The target is a bacterial ABM domain-containing protein.

Target sequence: MNEFKTENKPFVLIARIHVKPGNVDQYLEIAAKVDAEVENSEPGMLFHNFDADPSDPLSFTWTEVYKNDAALIAHINNPPVQGYVEQHAELGDGFEIEIYGELGEEAIEAVKALGVPFKHFVTTDVGYVRQSITG

Starting binder: GPERWSDMTMEEKEEYAEGQRRSGKRLLRAAEEALEAGEISEEEYEKKARAYRKRPLFVARVVENDR

Modelled complex:
Amino acid sequence: MNEFKTENKPFVLIARIHVKPGNVDQYLEIAAKVDAEVENSEPGMLFHNFDADPSDPLSFTWTEVYKNDAALIAHINNPPVQGYVEQHAELGDGFEIEIYGELGEEAIEAVKALGVPFKHFVTTDVGYVRQSITG
Amino acid sequence: GPERWSDMTMEEKEEYAEGQRRSGKRLLRAAEEALEAGEISEEEYEKKARAYRKRPLFVARVVENDR
Repeated sequence: MNEFKTENKPFVLIARIHVKPGNVDQYLEIAAKVDAEVENSEPGMLFHNFDADPSDPLSFTWTEVYKNDAALIAHINNPPVQGYVEQHAELGDGFEIEIYGELGEEAIEAVKALGVPFKHFVTTDVGYVRQSITG
Repeated sequence: GPERWSDMTMEEKEEYAEGQRRSGKRLLRAAEEALEAGEISEEEYEKKARAYRKRPLFVARVVENDR
């Protein structure tokens, strides 16, 4: 078990997905499957949606709200999530990550190790998290 | 053909939308058969049917907006 020296605040992750034209039906099936498995096995995933780009039927986003760094590391290491990433490599051709909020060094390195484009938007001194979302 | 939507011609976008209409009908029929055969629950069928009906309508709207 890794020991975390990180922030305990929620943050938002956006994964930007592009799917090959012939593969969208199959992609939606694997997305539905992994979404259900995340819901059943990851209590630290507070929000998890697969949403369509209104201007491009081949582009989608995962919008995810994590409880803390430990939740992100758990998600990355979760076997059904790893299986989904492997299926994406065959069915898709774009996977980019943006994170909005505070992250510790271990979580940052875990995301970088995924080997996809990654941009981290660090919170200024403007922002808040209500206790009800952490609860 | 093009791998990016922005590189498709209007003809290619229309063909894609028609393909999505056909795929939606096929998938809906398959889900109906699976429900009748007891292979999926009514709850699972309702989720699939909703998704299969929505996708072709969404694609058609994107194509129309690109005109």

Every structure and effect described here comes from a model's prediction of the complex, not from measurement.

## Trial 1: M8→F

The binder's loop residue M8 rests against target P21. Would M8→F be a step backward?

No, a predicted step forward. F8 keeps P21 and adds target L58, which binder W5 now also touches. The ring probably covers this nonpolar patch more fully. This design becomes the parent, the best so far, on which further swaps are made.

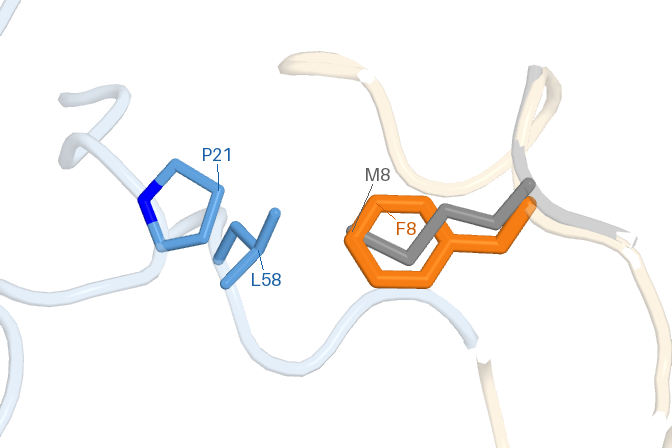
M8→F beside target P21 and L58, with the old side chain gray, the new one orange and target residues blue. Only one of the repeated predictions is pictured each time, with dashes for its possible hydrogen bonds; the text counts only contacts that most of the models share.

## Trial 2: E36→R and R55→Y

Binder E36 has no stable target contact, while R55 touches target V24 and P57 and hydrogen-bonds to P57's backbone. What do E36→R and R55→Y mean for target engagement?

Engagement is predicted to strengthen, and both swaps are kept. R36 makes no lasting contact. Y55 retains arginine's contacts and adds target L28 and F60, suggesting that its ring suits this hydrophobic site, though neither swap is tested alone.

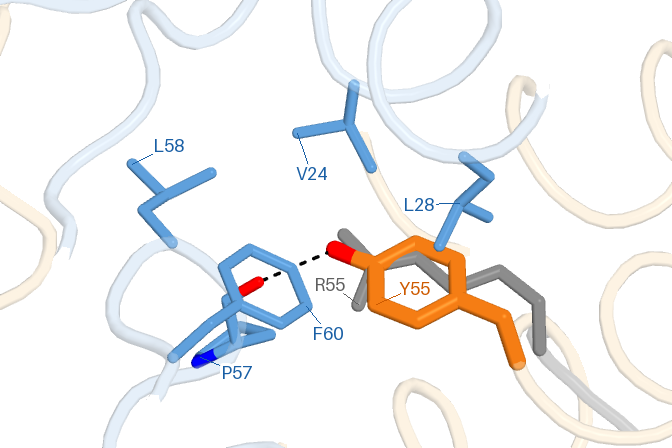
R55→Y among target V24, L28, P57, L58 and F60.

## Trial 3: D66→E

D66, near the binder's end, has no regular partner on the target. What does D66→E do to affinity?

Predicted affinity holds steady, so the parent stays. E66 only grazes target S55, probably too lightly to matter.

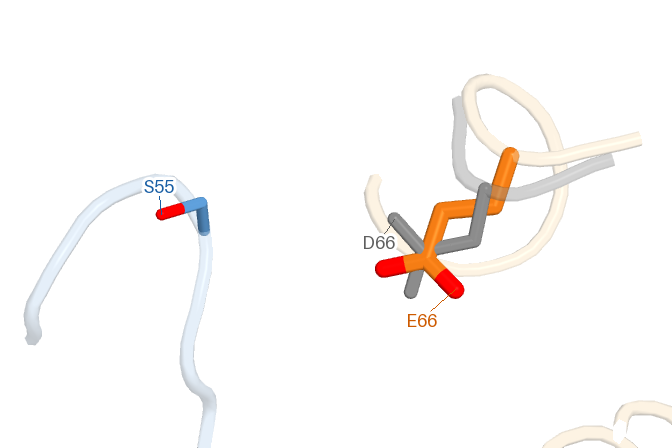
D66→E near target S55.

## Trial 4: K47→R

K47, on the binder's second helix, lies against target A32, D35 and A36 and forms salt bridges with D35 and E39. Should we expect K47→R to boost binding?

No, expect a steep decline. R47 holds none of these contacts, and binder E43 also disengages. Since the charge is unchanged, lysine's size and shape probably matter.

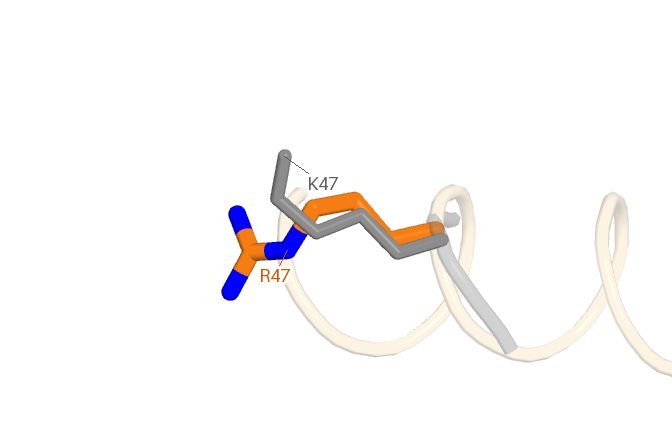
K47→R, with the old binder laid onto the new pose and no target residue close enough to draw.

## Trial 5: F58→H

On the same helix, F58 touches target A52, P54 and P57. How would you summarise the effect of F58→H?

Enhanced binding is predicted, and this becomes the parent. H58 keeps only P54 but hydrogen-bonds to the backbone of target D53. A compact polar ring seems to suit this spot.

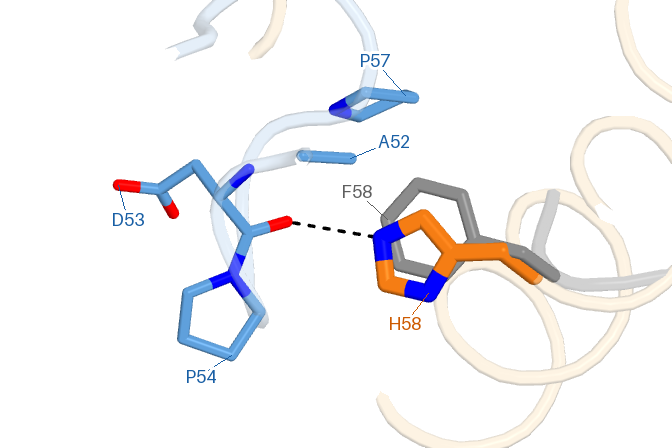
F58→H beside target A52, D53, P54 and P57.

## Trial 6: Q20→I and K48→H

Binder Q20 hydrogen-bonds to target D25, while binder K48 touches target E29 and A32, forming a salt bridge with E29. True or false: Q20→I with K48→H would favor binding?

False; the pair is predicted to disfavor it strongly. I20 loses D25, and H48 retains only A32. Either lost polar contact could be responsible, since isoleucine's side chain cannot hydrogen-bond and histidine is mostly uncharged.

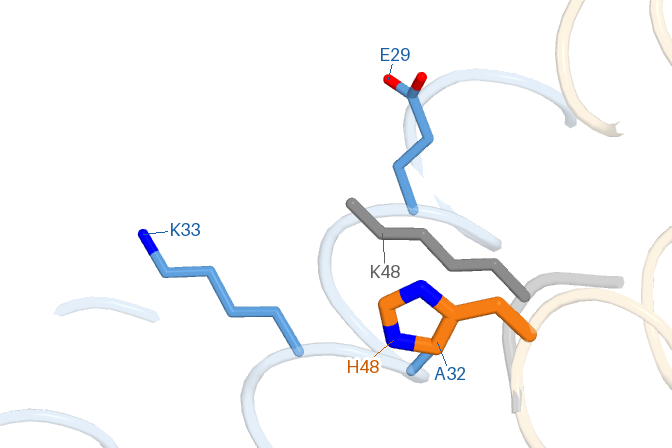
K48→H near target E29, A32 and K33.

## Trial 7: H58→D

Binder H58 touches target P54 and bonds to the backbone of target D53. Would H58→D set the binder back?

Yes, modelled binding worsens. D58 makes no stable contact, perhaps because aspartate offers neither a ring nor a hydrogen-bond donor.

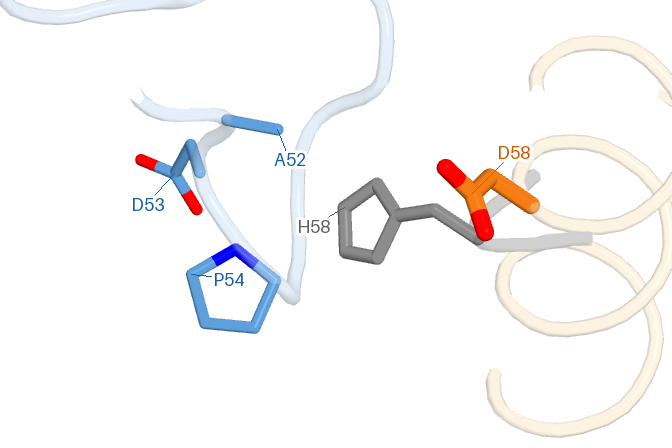
H58→D near target A52, D53 and P54.

## Trial 8: H58→W

The parent still has H58 against target D53 and P54. What would you predict for H58→W?

Probably weaker engagement, according to the model. W58 makes the same hydrogen bond and packing contact, so these do not explain the decline. Its bulk may be harder to accommodate.

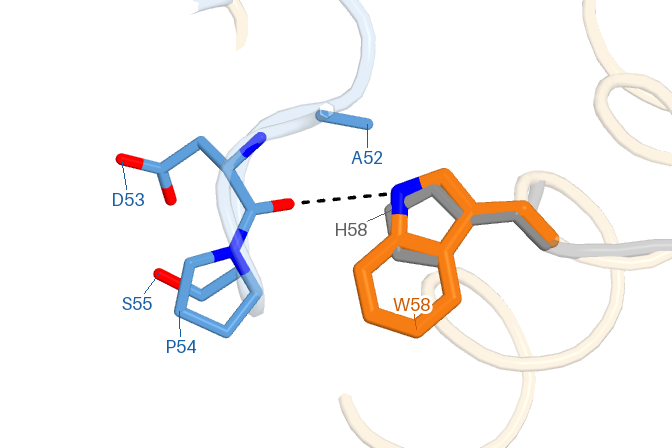
H58→W beside target A52, D53, P54 and S55.

## Trial 9: Y55→W

Binder Y55 nestles among target V24, L28, P57 and F60, bonding to P57's backbone. What does Y55→W do to affinity?

It lowers predicted affinity sharply. W55 keeps those neighbors and adds target A52, but the backbone bond disappears, as do hydrogen bonds from binder Q20 and E43. The larger ring may nudge the binder out of position.

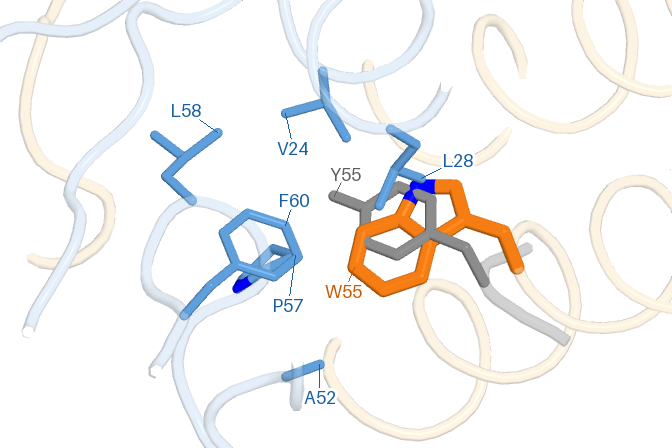
Y55→W among target V24, L28, A52, P57, L58 and F60.

## Trial 10: E43→Y and Y52→L

Binder E43 touches target A36, hydrogen-bonds to N40 and sits near the like-charged E39. Binder Y52 only brushes target L28 and E29. Should E43→Y with Y52→L boost binding?

No, a decline is expected. Y43 touches A36 and hydrogen-bonds to E39, L52 has no lasting contact, and binder K47 and K48 both lose target A32. Any relief from charge repulsion is apparently outweighed, though the two swaps' effects cannot be separated here.

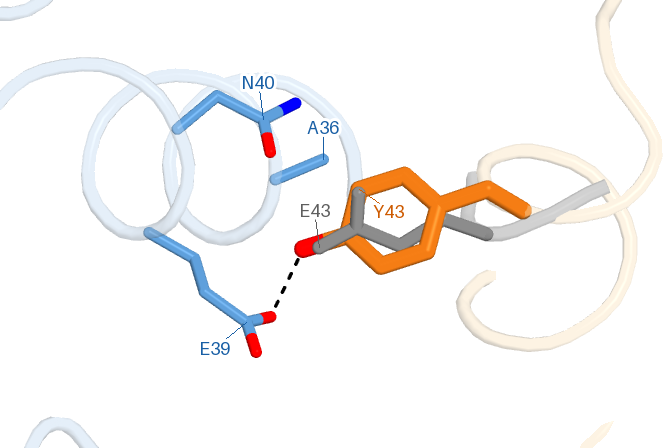
E43→Y beside target A36, E39 and N40.

## Trial 11: L27→N

L27, on the binder's first helix, leans on target D25. What is the upshot of L27→N?

Reduced binding is predicted. N27 hydrogen-bonds to D25, but binder Q20 stops doing so. The swap seems merely to trade one bond for another while giving up leucine's packing.

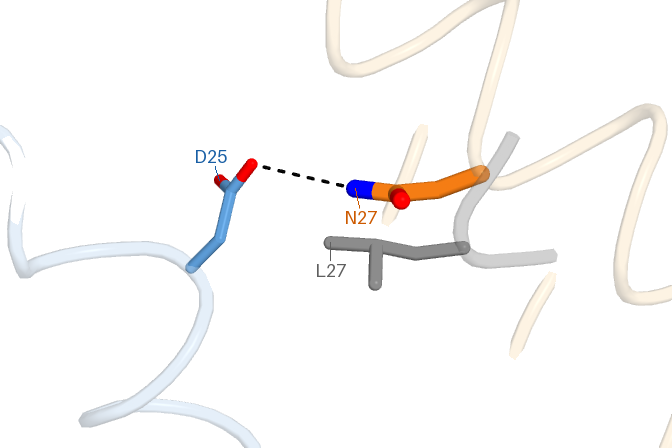
L27→N beside target D25.

## Trial 12: K48→N

Binder K48 pairs with target E29 and lies against A32. True or false: K48→N would improve on the parent?

False; computed binding is much weaker. N48 just skims A32. Short and neutral, it cannot form the salt bridge, which points to a need for both reach and positive charge.

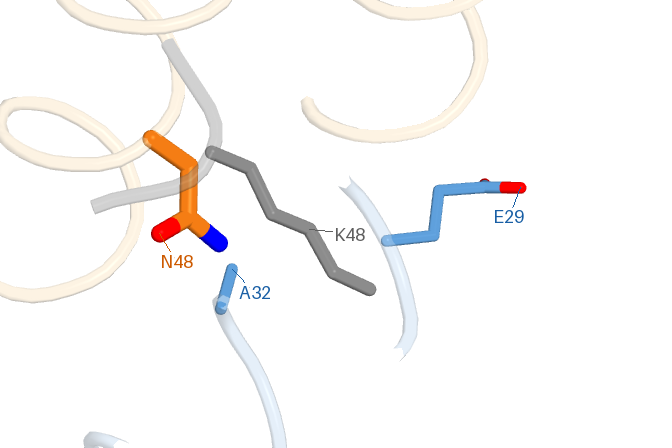
K48→N near target E29 and A32.

## Trial 13: F8→R and Y55→A

Binder F8 covers target P21 and L58, and binder Y55 contacts target V24, L28, P57 and F60. Would F8→R with Y55→A be a step backward?

Yes, a large one in the prediction. The binder can no longer be placed reliably, so its new contacts are unknown. Losing both rings probably removes too much hydrophobic packing, but each swap's share is unclear.

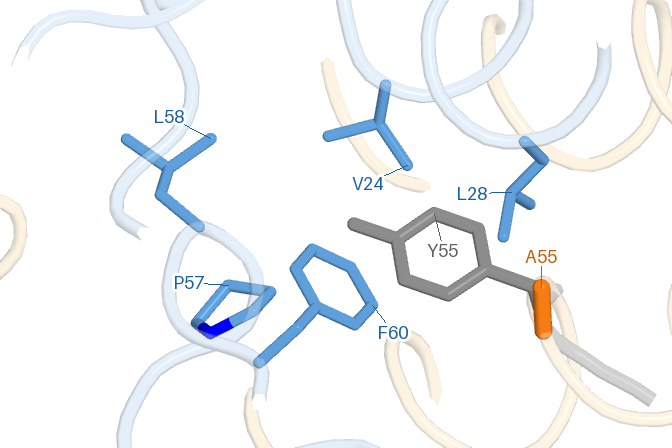
Y55→A with target V24, L28, P57, L58 and F60.

## Trial 14: Y52→V

Binder Y52 makes only glancing contact with target L28 and E29. What follows for engagement from Y52→V?

It is predicted to weaken. V52 finds no stable partner, and binder Q20, E43 and E44 lose contacts with target D25, N40 and K33, respectively. Tyrosine may help position the binder's helices, which would also fit trial 10.

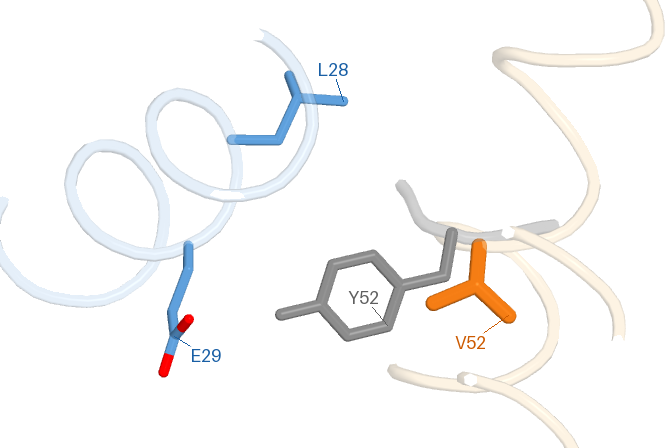
Y52→V near target L28 and E29.

## Trial 15: E43→D

Binder E43 contacts target A36 and N40, close to E39. How does E43→D affect affinity?

Predicted affinity hardly moves, and the parent stays. D43 remains near E39 but loses the packing and hydrogen bond, suggesting that these contribute little.

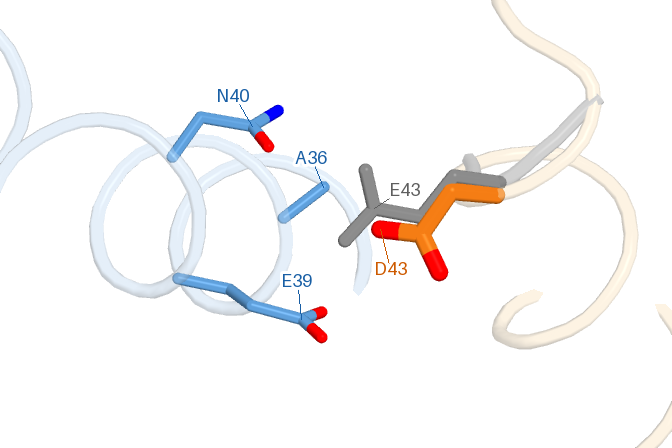
E43→D near target A36, E39 and N40.

## Trial 16: W5→I and Y52→R

The binder's loop residue W5 lies across target D56, P57 and L58, while its Y52 grazes target L28 and E29. Should we expect a boost from W5→I with Y52→R?

No, expect a severe decline. The modelled placement is too uncertain to assign contacts. Losing tryptophan's broad surface, tyrosine's possible structural support, or both could be the cause.

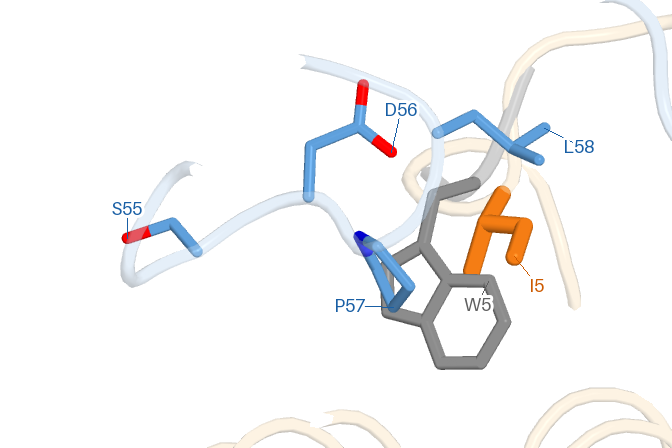
W5→I with target S55, D56, P57 and L58.

## What the target wants

The best design comes from trial 5. It carries M8→F, E36→R, R55→Y and F58→H, and is predicted to bind far better than the start.

Final binder: GPERWSDFTMEEKEEYAEGQRRSGKRLLRAAEEALRAGEISEEEYEKKARAYRKYPLHVARVVENDR

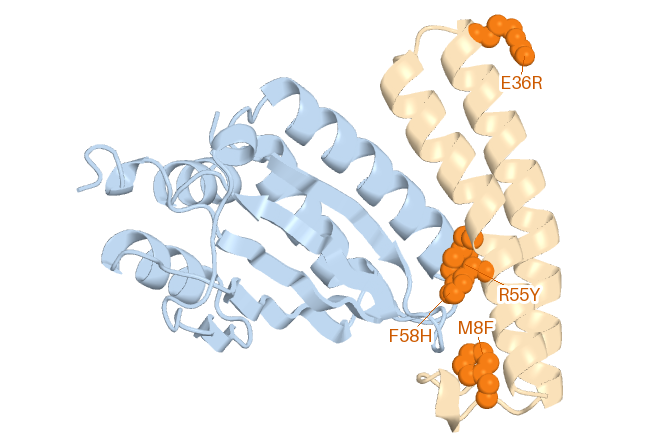
The final complex, with the target pale blue, the binder pale orange and side chains that differ from the start as orange spheres.

The predictions favor aromatic binder residues on the target's nonpolar surface: W5 and F8 around target P21, P57 and L58, and Y55 among target V24, L28, P57 and F60. Tyrosine at binder position 55 and histidine at 58 each combine packing with a hydrogen bond to the target backbone, and tryptophan does worse at both.

Along the target's acidic helix, they favor binder lysines at 47 and 48, reaching target D35, E39 and E29. Around target D25, the best design keeps polar Q20 and S23 alongside nonpolar L27. Binder Y52 is worth retaining despite its slight contact, while positions 43 and 66 tolerate an exchange of acidic residues.

In the binder, the predictions argue against arginine at 47, asparagine at 27 or 48, valine at 52, aspartate at 58, and stripping rings from the hydrophobic interface.